Mutating a nanobody against a nickel-type superoxide dismutase maturation protease

The binder, a nanobody, covered a patch of strands and adjoining loops on the nickel-type superoxide dismutase maturation protease of an Acidobacteriota bacterium. This surface mixed hydrophobic side chains with charged groups and exposed backbone. No binding was measured; all structures and outcomes here came from computational prediction.

Target sequence: MLIGLGLFRRVRVSGHSMSPLLNDGDEVLVNMKAYVKSAPQMGDLVLSRHPLKRDLHIIKKVERMEPDGRLHLHGINHLESTDSRSFGAVGVRSILGKVVSIVATKTS

Starting nanobody: QVQLVESGGGLVQPGRSLRLSCAASGYISKHNIMAWYRQAPGKQRELVASIGSGYRIYYADSVKGRFTISRDNGKNTVYLQMNSLKPEDTAVYYCNVIFGDYWGQGTQVTVSS

Predicted complex (target, then binder):
């Protein structure tokens, strides 16, 4: 199983910043090796460390890239997302992996 | 390497209907999310509807009750049935596959007298 080898990680979505596409309680699959040989691209959904709270991981979309390689990360839910519109661009080293699929949804 | 092609746009009078189709050139996992966005001149692109795993469906408040998204089971095609069209629905409509960030070229919908 590739998940057990650290290639992919199953991550639970918390909060509403990516609603309605990814909702609180959804589980996604993250490719932890996506950016070893490749840079993040505009439109990627990424798992990132929070730039100011190192024990917090966030899922956001890469909205734009700076010429120096830093990334503006946005949630798609403007009303519920604290993201680069608040804390600015983040360094590529904060990016942990690429969100590549949804693997479970919260049942009602 | 997925290409998306939208079709079904056009010029219609208020109150009429259109059905948009989006055909994908390759396999789209049932665990992906397919969506319709629209962008009117001078406005930001907005999410209109999405259909995801387990057929979880979202609609923007502005289209709820008038638009219906559906996906052909086992096929790589998503549809948007747009009923009771209003001038405010005038926009270029884009199909999107979220994991992979694939986009079509768009199809114009114009609702005008």
């Amino acid at each position: 199983m590739l998940i057990g080898l650290g290639l992919f990680r199953r991550v639970r979505v918390s909060g509403h910043s990516m609603s309605p596409l990814l909702n609180d309680g959804d589980e996604v699959l993250v490719n932890m090796k996506a950016y070893v040989k490749s840079a993040p691209q505009m439109g990627d959904l990424v798992l990132s460390r929070h730039p100011l709270k190192r024990d917090l991981h966030i899922i956001k979309k890469v909205e734009r890239m700076e010429p120096d390689g830093r990334l503006h990360l946005h949630g798609i839910n403007h009303l519920e997302s604290t993201d680069s519109r608040s804390f600015g661009a983040v360094g590529v080293r904060s990016i942990l992996g690429k969100v590549v699929s949804i693997v479970a949804t919260k049942t009602s | 390497q997925v290409q998306l092609v939208e079709s079904g746009g056009g010029l219609v009078q208020p109150g009429r209907s259109l059905r948009l189709s989006c055909a994908a050139s390759g396999y789209i996992s049932k665990h992906n999310i397919m969506a319709w966005y629209r962008q009117a001149p001078g406005k930001q692109r907005e999410l209109v509807a999405s259909i995801g795993s387990g057929y979880r469906i979202y609609y923007a408040d502005s289209v709820k009750g008038r638009f219906t998204i559906s996906r052909d089971n086992g096929k790589n095609t998503v549809y948007l049935q747009m009923n009771s069209l209003k001038p405010e629905d005038t926009a270029v409509y884009y199909c999107n596959v979220i994991f992979g960030d694939y986009w079509g070229q768009g199809t114009q919908v114009t609702v005008s007298s």

Residues are numbered sequentially along each chain, not by an antibody scheme. Initially, the binder's CDR1 met target I102, CDR2 lay along the target loop from P20 to N23, and CDR3 reached target G43, L45 and the V99 to I102 strand. Each candidate was made from, and compared with, the working design, the best so far.

1. With H31N, in CDR1, predicted affinity increased. Histidine had made backbone and side-chain hydrogen bonds to the backbone of target I102, and asparagine kept only the backbone pairing. The contacts did not explain the gain, but H31N entered the working design.

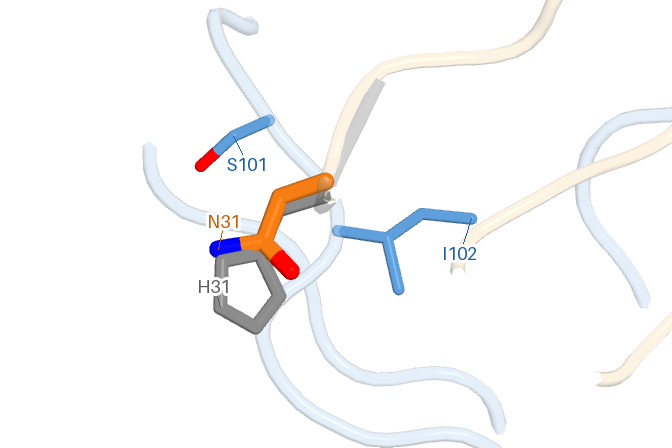
H31N beside target S101 and I102, with the old side chain gray, the new one orange and target residues blue. Here and below, any dashes link polar atoms that lie close in one sampled model; the text follows the consensus of the predictions, so the two can differ.

2. I33L + D101H rendered the binder far less potent in the model, with no reliable pose. In CDR1, I33 had rested on target L21 and I102; in CDR3, D101 had touched target G43 and formed a salt bridge with K61. Either altered hydrophobic shape or lost charge could have been responsible.

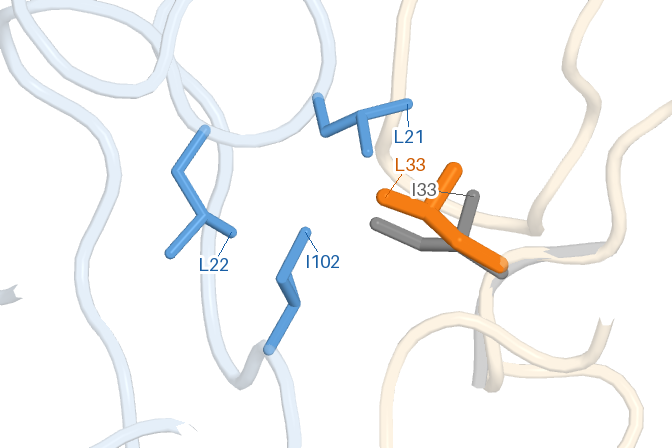
I33L overlaid on the earlier pose, near target L21, L22 and I102.

3. The D101N variant was predicted to bind less avidly than the working design. The neutral amide stayed against target G43 and exchanged the K61 salt bridge for a hydrogen bond to the M42 backbone. Binder N31 also lost its pairing with target I102, and framework L47 its contact with target L21, so the cost may have arisen elsewhere.

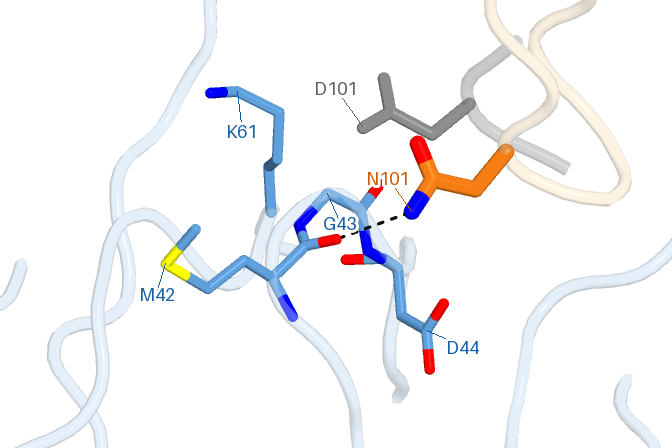
D101N with target M42, G43, D44 and K61.

4. With Y58N, in CDR2, expected affinity decreased. Asparagine still met target P20 and added a hydrogen bond to its backbone. Aromatic rings stack well against proline, and the new bond apparently could not replace that fit.

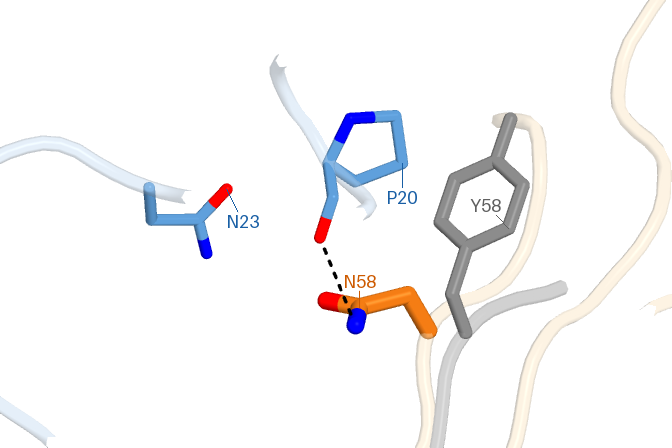
Y58N with target P20 and N23.

5. Y55F + R56H, both in CDR2, left the binder far less potent in prediction and without a credible pose. Y55 had no stable target contact, whereas R56 had lain against target N23 and formed a salt bridge with D26. Shorter, mostly neutral histidine would struggle to preserve that bridge, though neither mutation was tested alone.

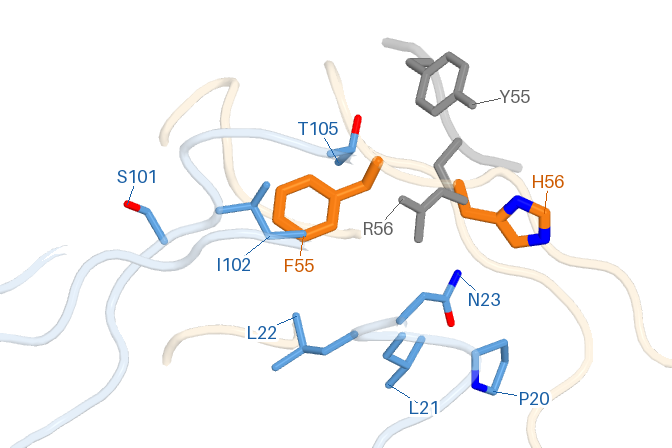
Y55F + R56H overlaid on the earlier pose, near target L21, N23, I102 and T105.

6. The Y55G variant was predicted to bind far less avidly, and could not be placed with confidence. Since the tyrosine had no lasting contact with the target, the interface offered no explanation. Flexible glycine may have unsettled CDR2.

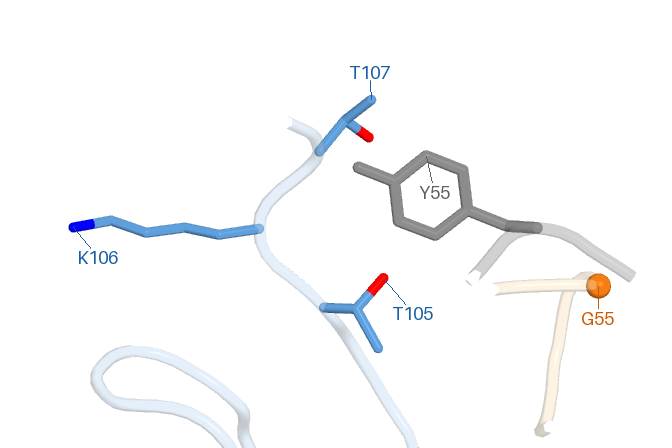
Y55G near target T105, K106 and T107.

7. With Y58G, computed affinity fell. Glycine only grazed target P20, and a new contact between binder L47 and target I76 did not compensate. As with asparagine, the missing ring seemed the likely cause.

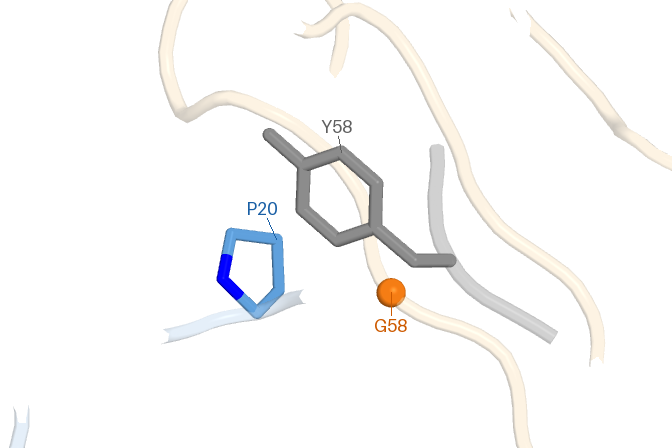
Y58G with target P20.

8. N31T made the binder far less potent in the model, and no dependable pose emerged. N31 had paired with target I102 through its backbone. Threonine branches close to the main chain and may have disturbed the loop shape behind that pairing.

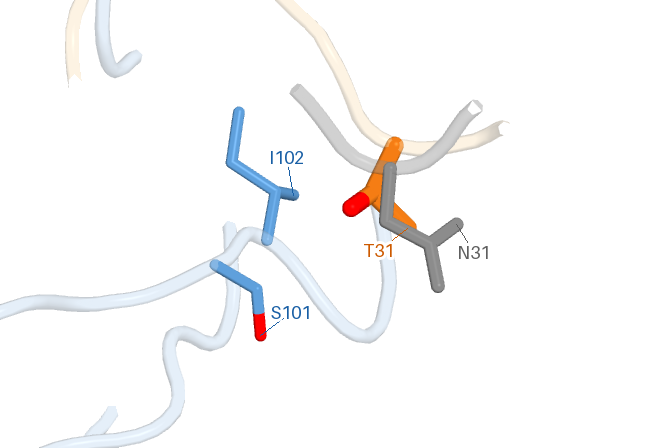
N31T with target S101 and I102.

9. The S50P variant was expected to bind far less avidly, again without a trustworthy pose. S50, at the start of CDR2, had only brushed target L21. Proline restricts the backbone and lacks an amide hydrogen, so the damage was plausibly to the nanobody's own structure.

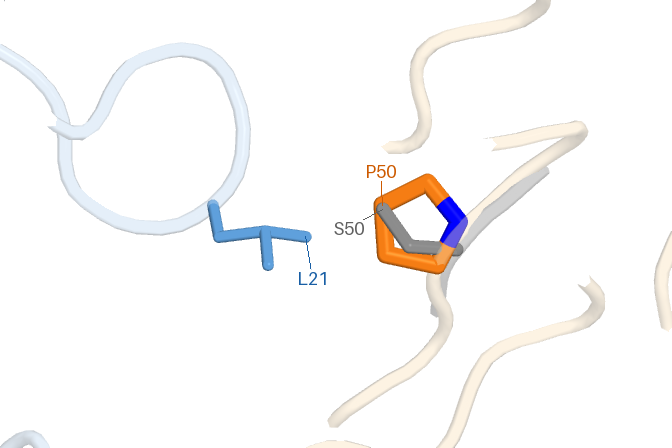
S50P overlaid on the earlier pose, near target L21.

10. With N31S, predicted affinity decreased. The backbone hydrogen bond to target I102 gave way to faint contact with S101 and I102. Together with the threonine result, this suggested that the side chain influenced how CDR1 presented its backbone.

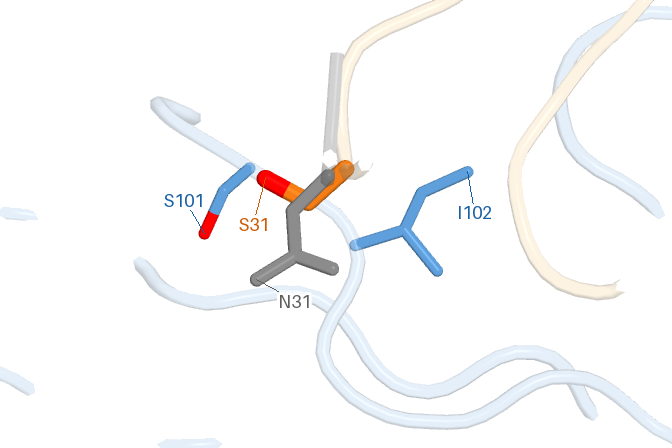
N31S with target S101 and I102.

11. I98V, in CDR3, rendered the binder more potent in the model. Isoleucine had touched target L21 and L45, while valine, one carbon smaller, kept only L21. The contacts gave no clear reason, although a smaller hydrophobic group may have seated more easily. I98V was carried forward.

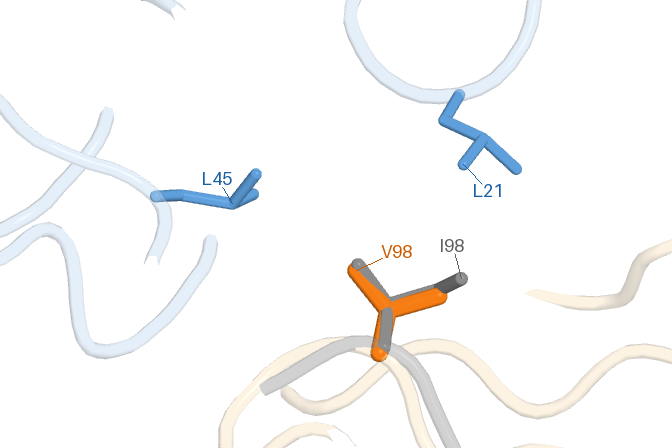
I98V with target L21 and L45.

12. The Y58N variant, now on the V98 background, was predicted to bind far less avidly. Asparagine left target P20 and hydrogen-bonded to N23. Binder R56 exchanged its packing against target N23 for I102, and binder S53 lost contact with I102. The ring may therefore have helped to position CDR2 as a whole.

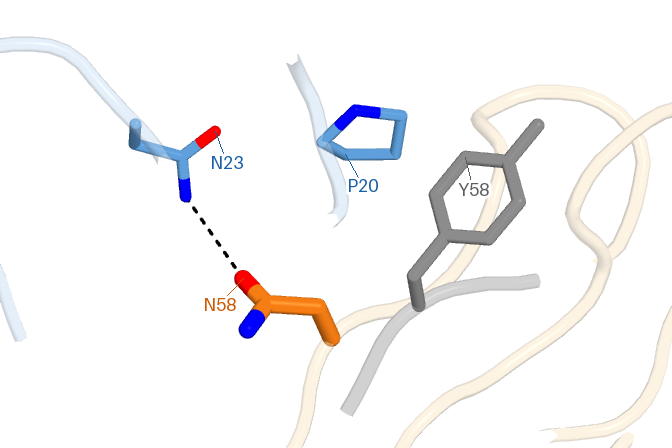
Y58N with target P20 and N23.

13. With F99L, in CDR3, expected affinity dropped sharply. Phenylalanine had spanned target L45 and the V99 to I102 strand; leucine reached only S101 and I102. The binder shifted, and its V98 lost target L21. This hydrophobic surface seemed to need the breadth of the ring.

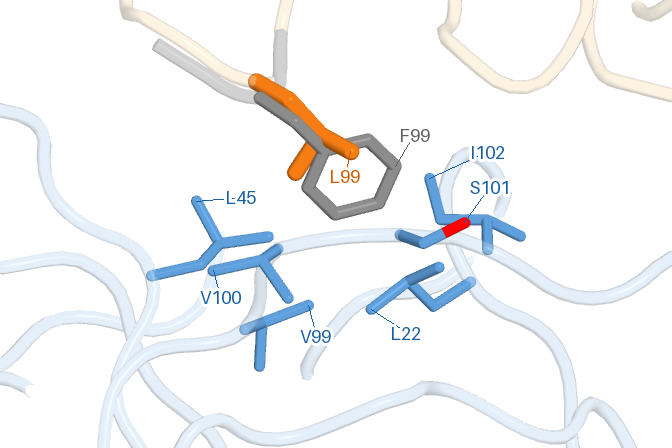
F99L with target L22, L45 and V99 to I102.

14. N32D + D101N made the binder more potent in prediction. Position 32, in CDR1, had no persistent target contact before or after. D101 by then touched only target G43, with no K61 bridge left to lose; N101 kept G43 and hydrogen-bonded to D44 and the M42 backbone. Binder V98 also gained target L45, and F99 gained L22. An amide plausibly suited the acidic neighbor, but D101N alone had fared worse on an earlier background, so neither mutation could be credited separately. Both were kept.

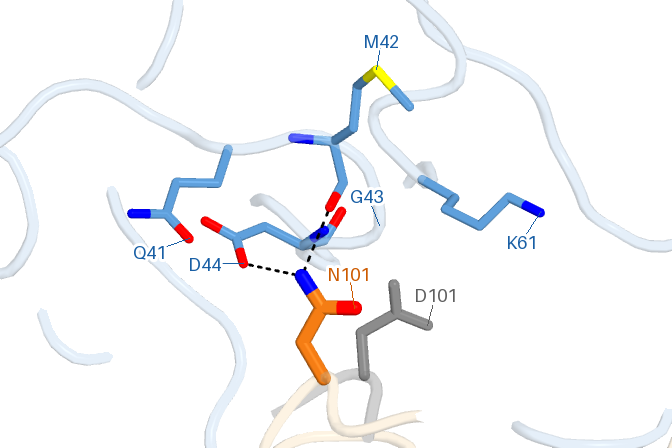
D101N with target M42, G43, D44 and K61.

15. The R56K variant was predicted to bind less avidly. Arginine had hydrogen-bonded to the target L21 backbone, lain against N23 and bridged to D26. Lysine kept the charge but only skimmed N23, D26 and T105, suggesting that arginine's reach and broad hydrogen-bonding group mattered.

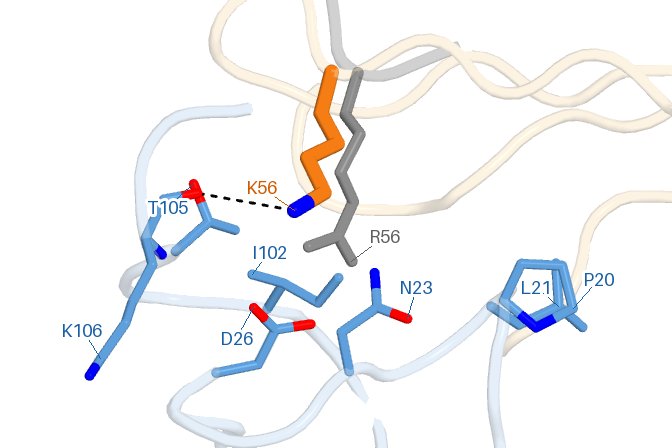
R56K with target L21, N23, D26 and T105.

16. With N31S + N101L, computed affinity fell steeply and the pose became unreliable. N31 had by now only light contact with target S101 and I102, while N101 had hydrogen-bonded to M42 and D44, which leucine's side chain cannot do. Serine had already been unfavorable alone, so both mutations may have contributed.

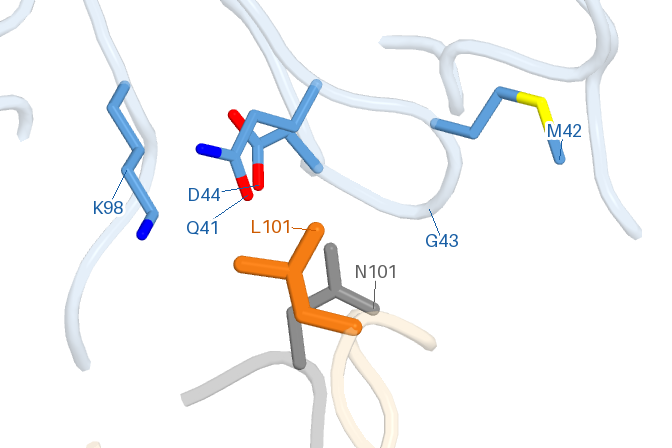
N101L overlaid on the earlier pose, near target M42, G43 and D44.

17. G100P, in CDR3, rendered the binder far less potent in the model. Glycine had made no steady contact; with proline, the backbone hydrogen-bonded to target K98 and the binder moved. Its R45 met target M42 and its Y58 met I76, but L47 lost P20 and L21, and V98 lost L21. A stiffened loop probably pulled the binder off this hydrophobic patch.

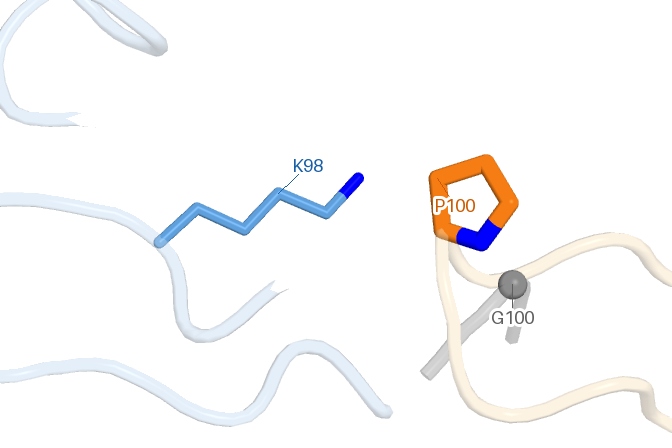
G100P with target K98.

18. The N101P variant was expected to bind far less avidly, and yielded no convincing pose. Proline removed the amide that had engaged target M42 and D44, and may also have distorted CDR3 beside G43.

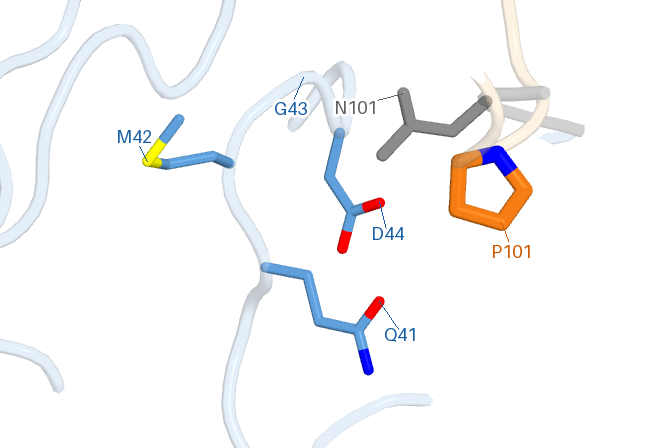
N101P overlaid on the earlier pose, near target M42, G43 and D44.

19. With N101F, predicted affinity decreased greatly, leaving no reliable pose. A bulky nonpolar ring replaced the hydrogen-bonding partner of target M42 and D44. The site beside G43 appeared to prefer something small and polar.

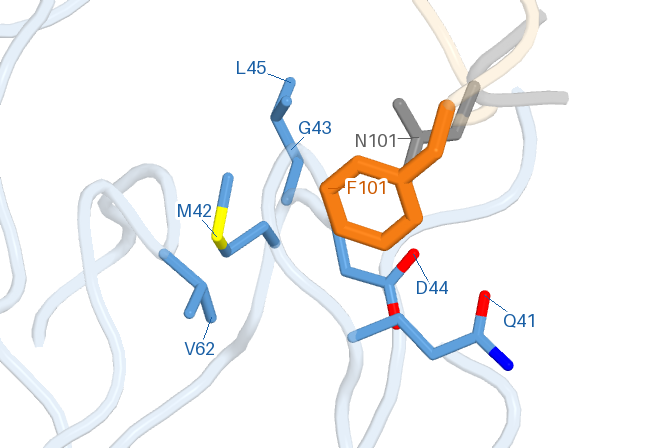
N101F overlaid on the earlier pose, near target M42, G43, D44 and L45.

The best design was candidate 14, carrying H31N + N32D + I98V + D101N. It was predicted to bind far better than the starting nanobody, with moderate confidence in the modelled interface.

Final nanobody: QVQLVESGGGLVQPGRSLRLSCAASGYISKNDIMAWYRQAPGKQRELVASIGSGYRIYYADSVKGRFTISRDNGKNTVYLQMNSLKPEDTAVYYCNVVFGNYWGQGTQVTVSS

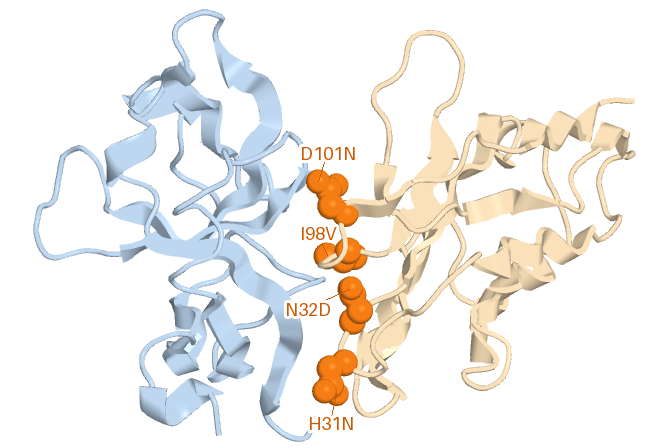
The whole final complex, with the target pale blue, the binder pale orange and side chains that differ from the start as orange spheres.

For this target, the predictions favored a hydrophobic center flanked by well-placed polar groups. Binder F99 laid a broad ring across target L22, L45 and V99 to I102, while the compact V98 met L21 and L45. Binder I33 and L47 also covered target L21, and Y58 supplied a ring for P20. At the polar margins, the models preferred arginine at binder position 56 for target D26, N23 and the L21 backbone. They also favored asparagine at 31 and, in the company of D32 and V98, at 101, facing target M42 to D44.

The predictions argued against shrinking binder Y58 or F99, replacing R56 with lysine, placing serine or threonine at 31, or putting a nonpolar group at 101. Proline at 50, 100 or 101 and glycine at 55 were strongly disfavored, so even positions with little target contact appeared to need residues that preserved the shape of the loops.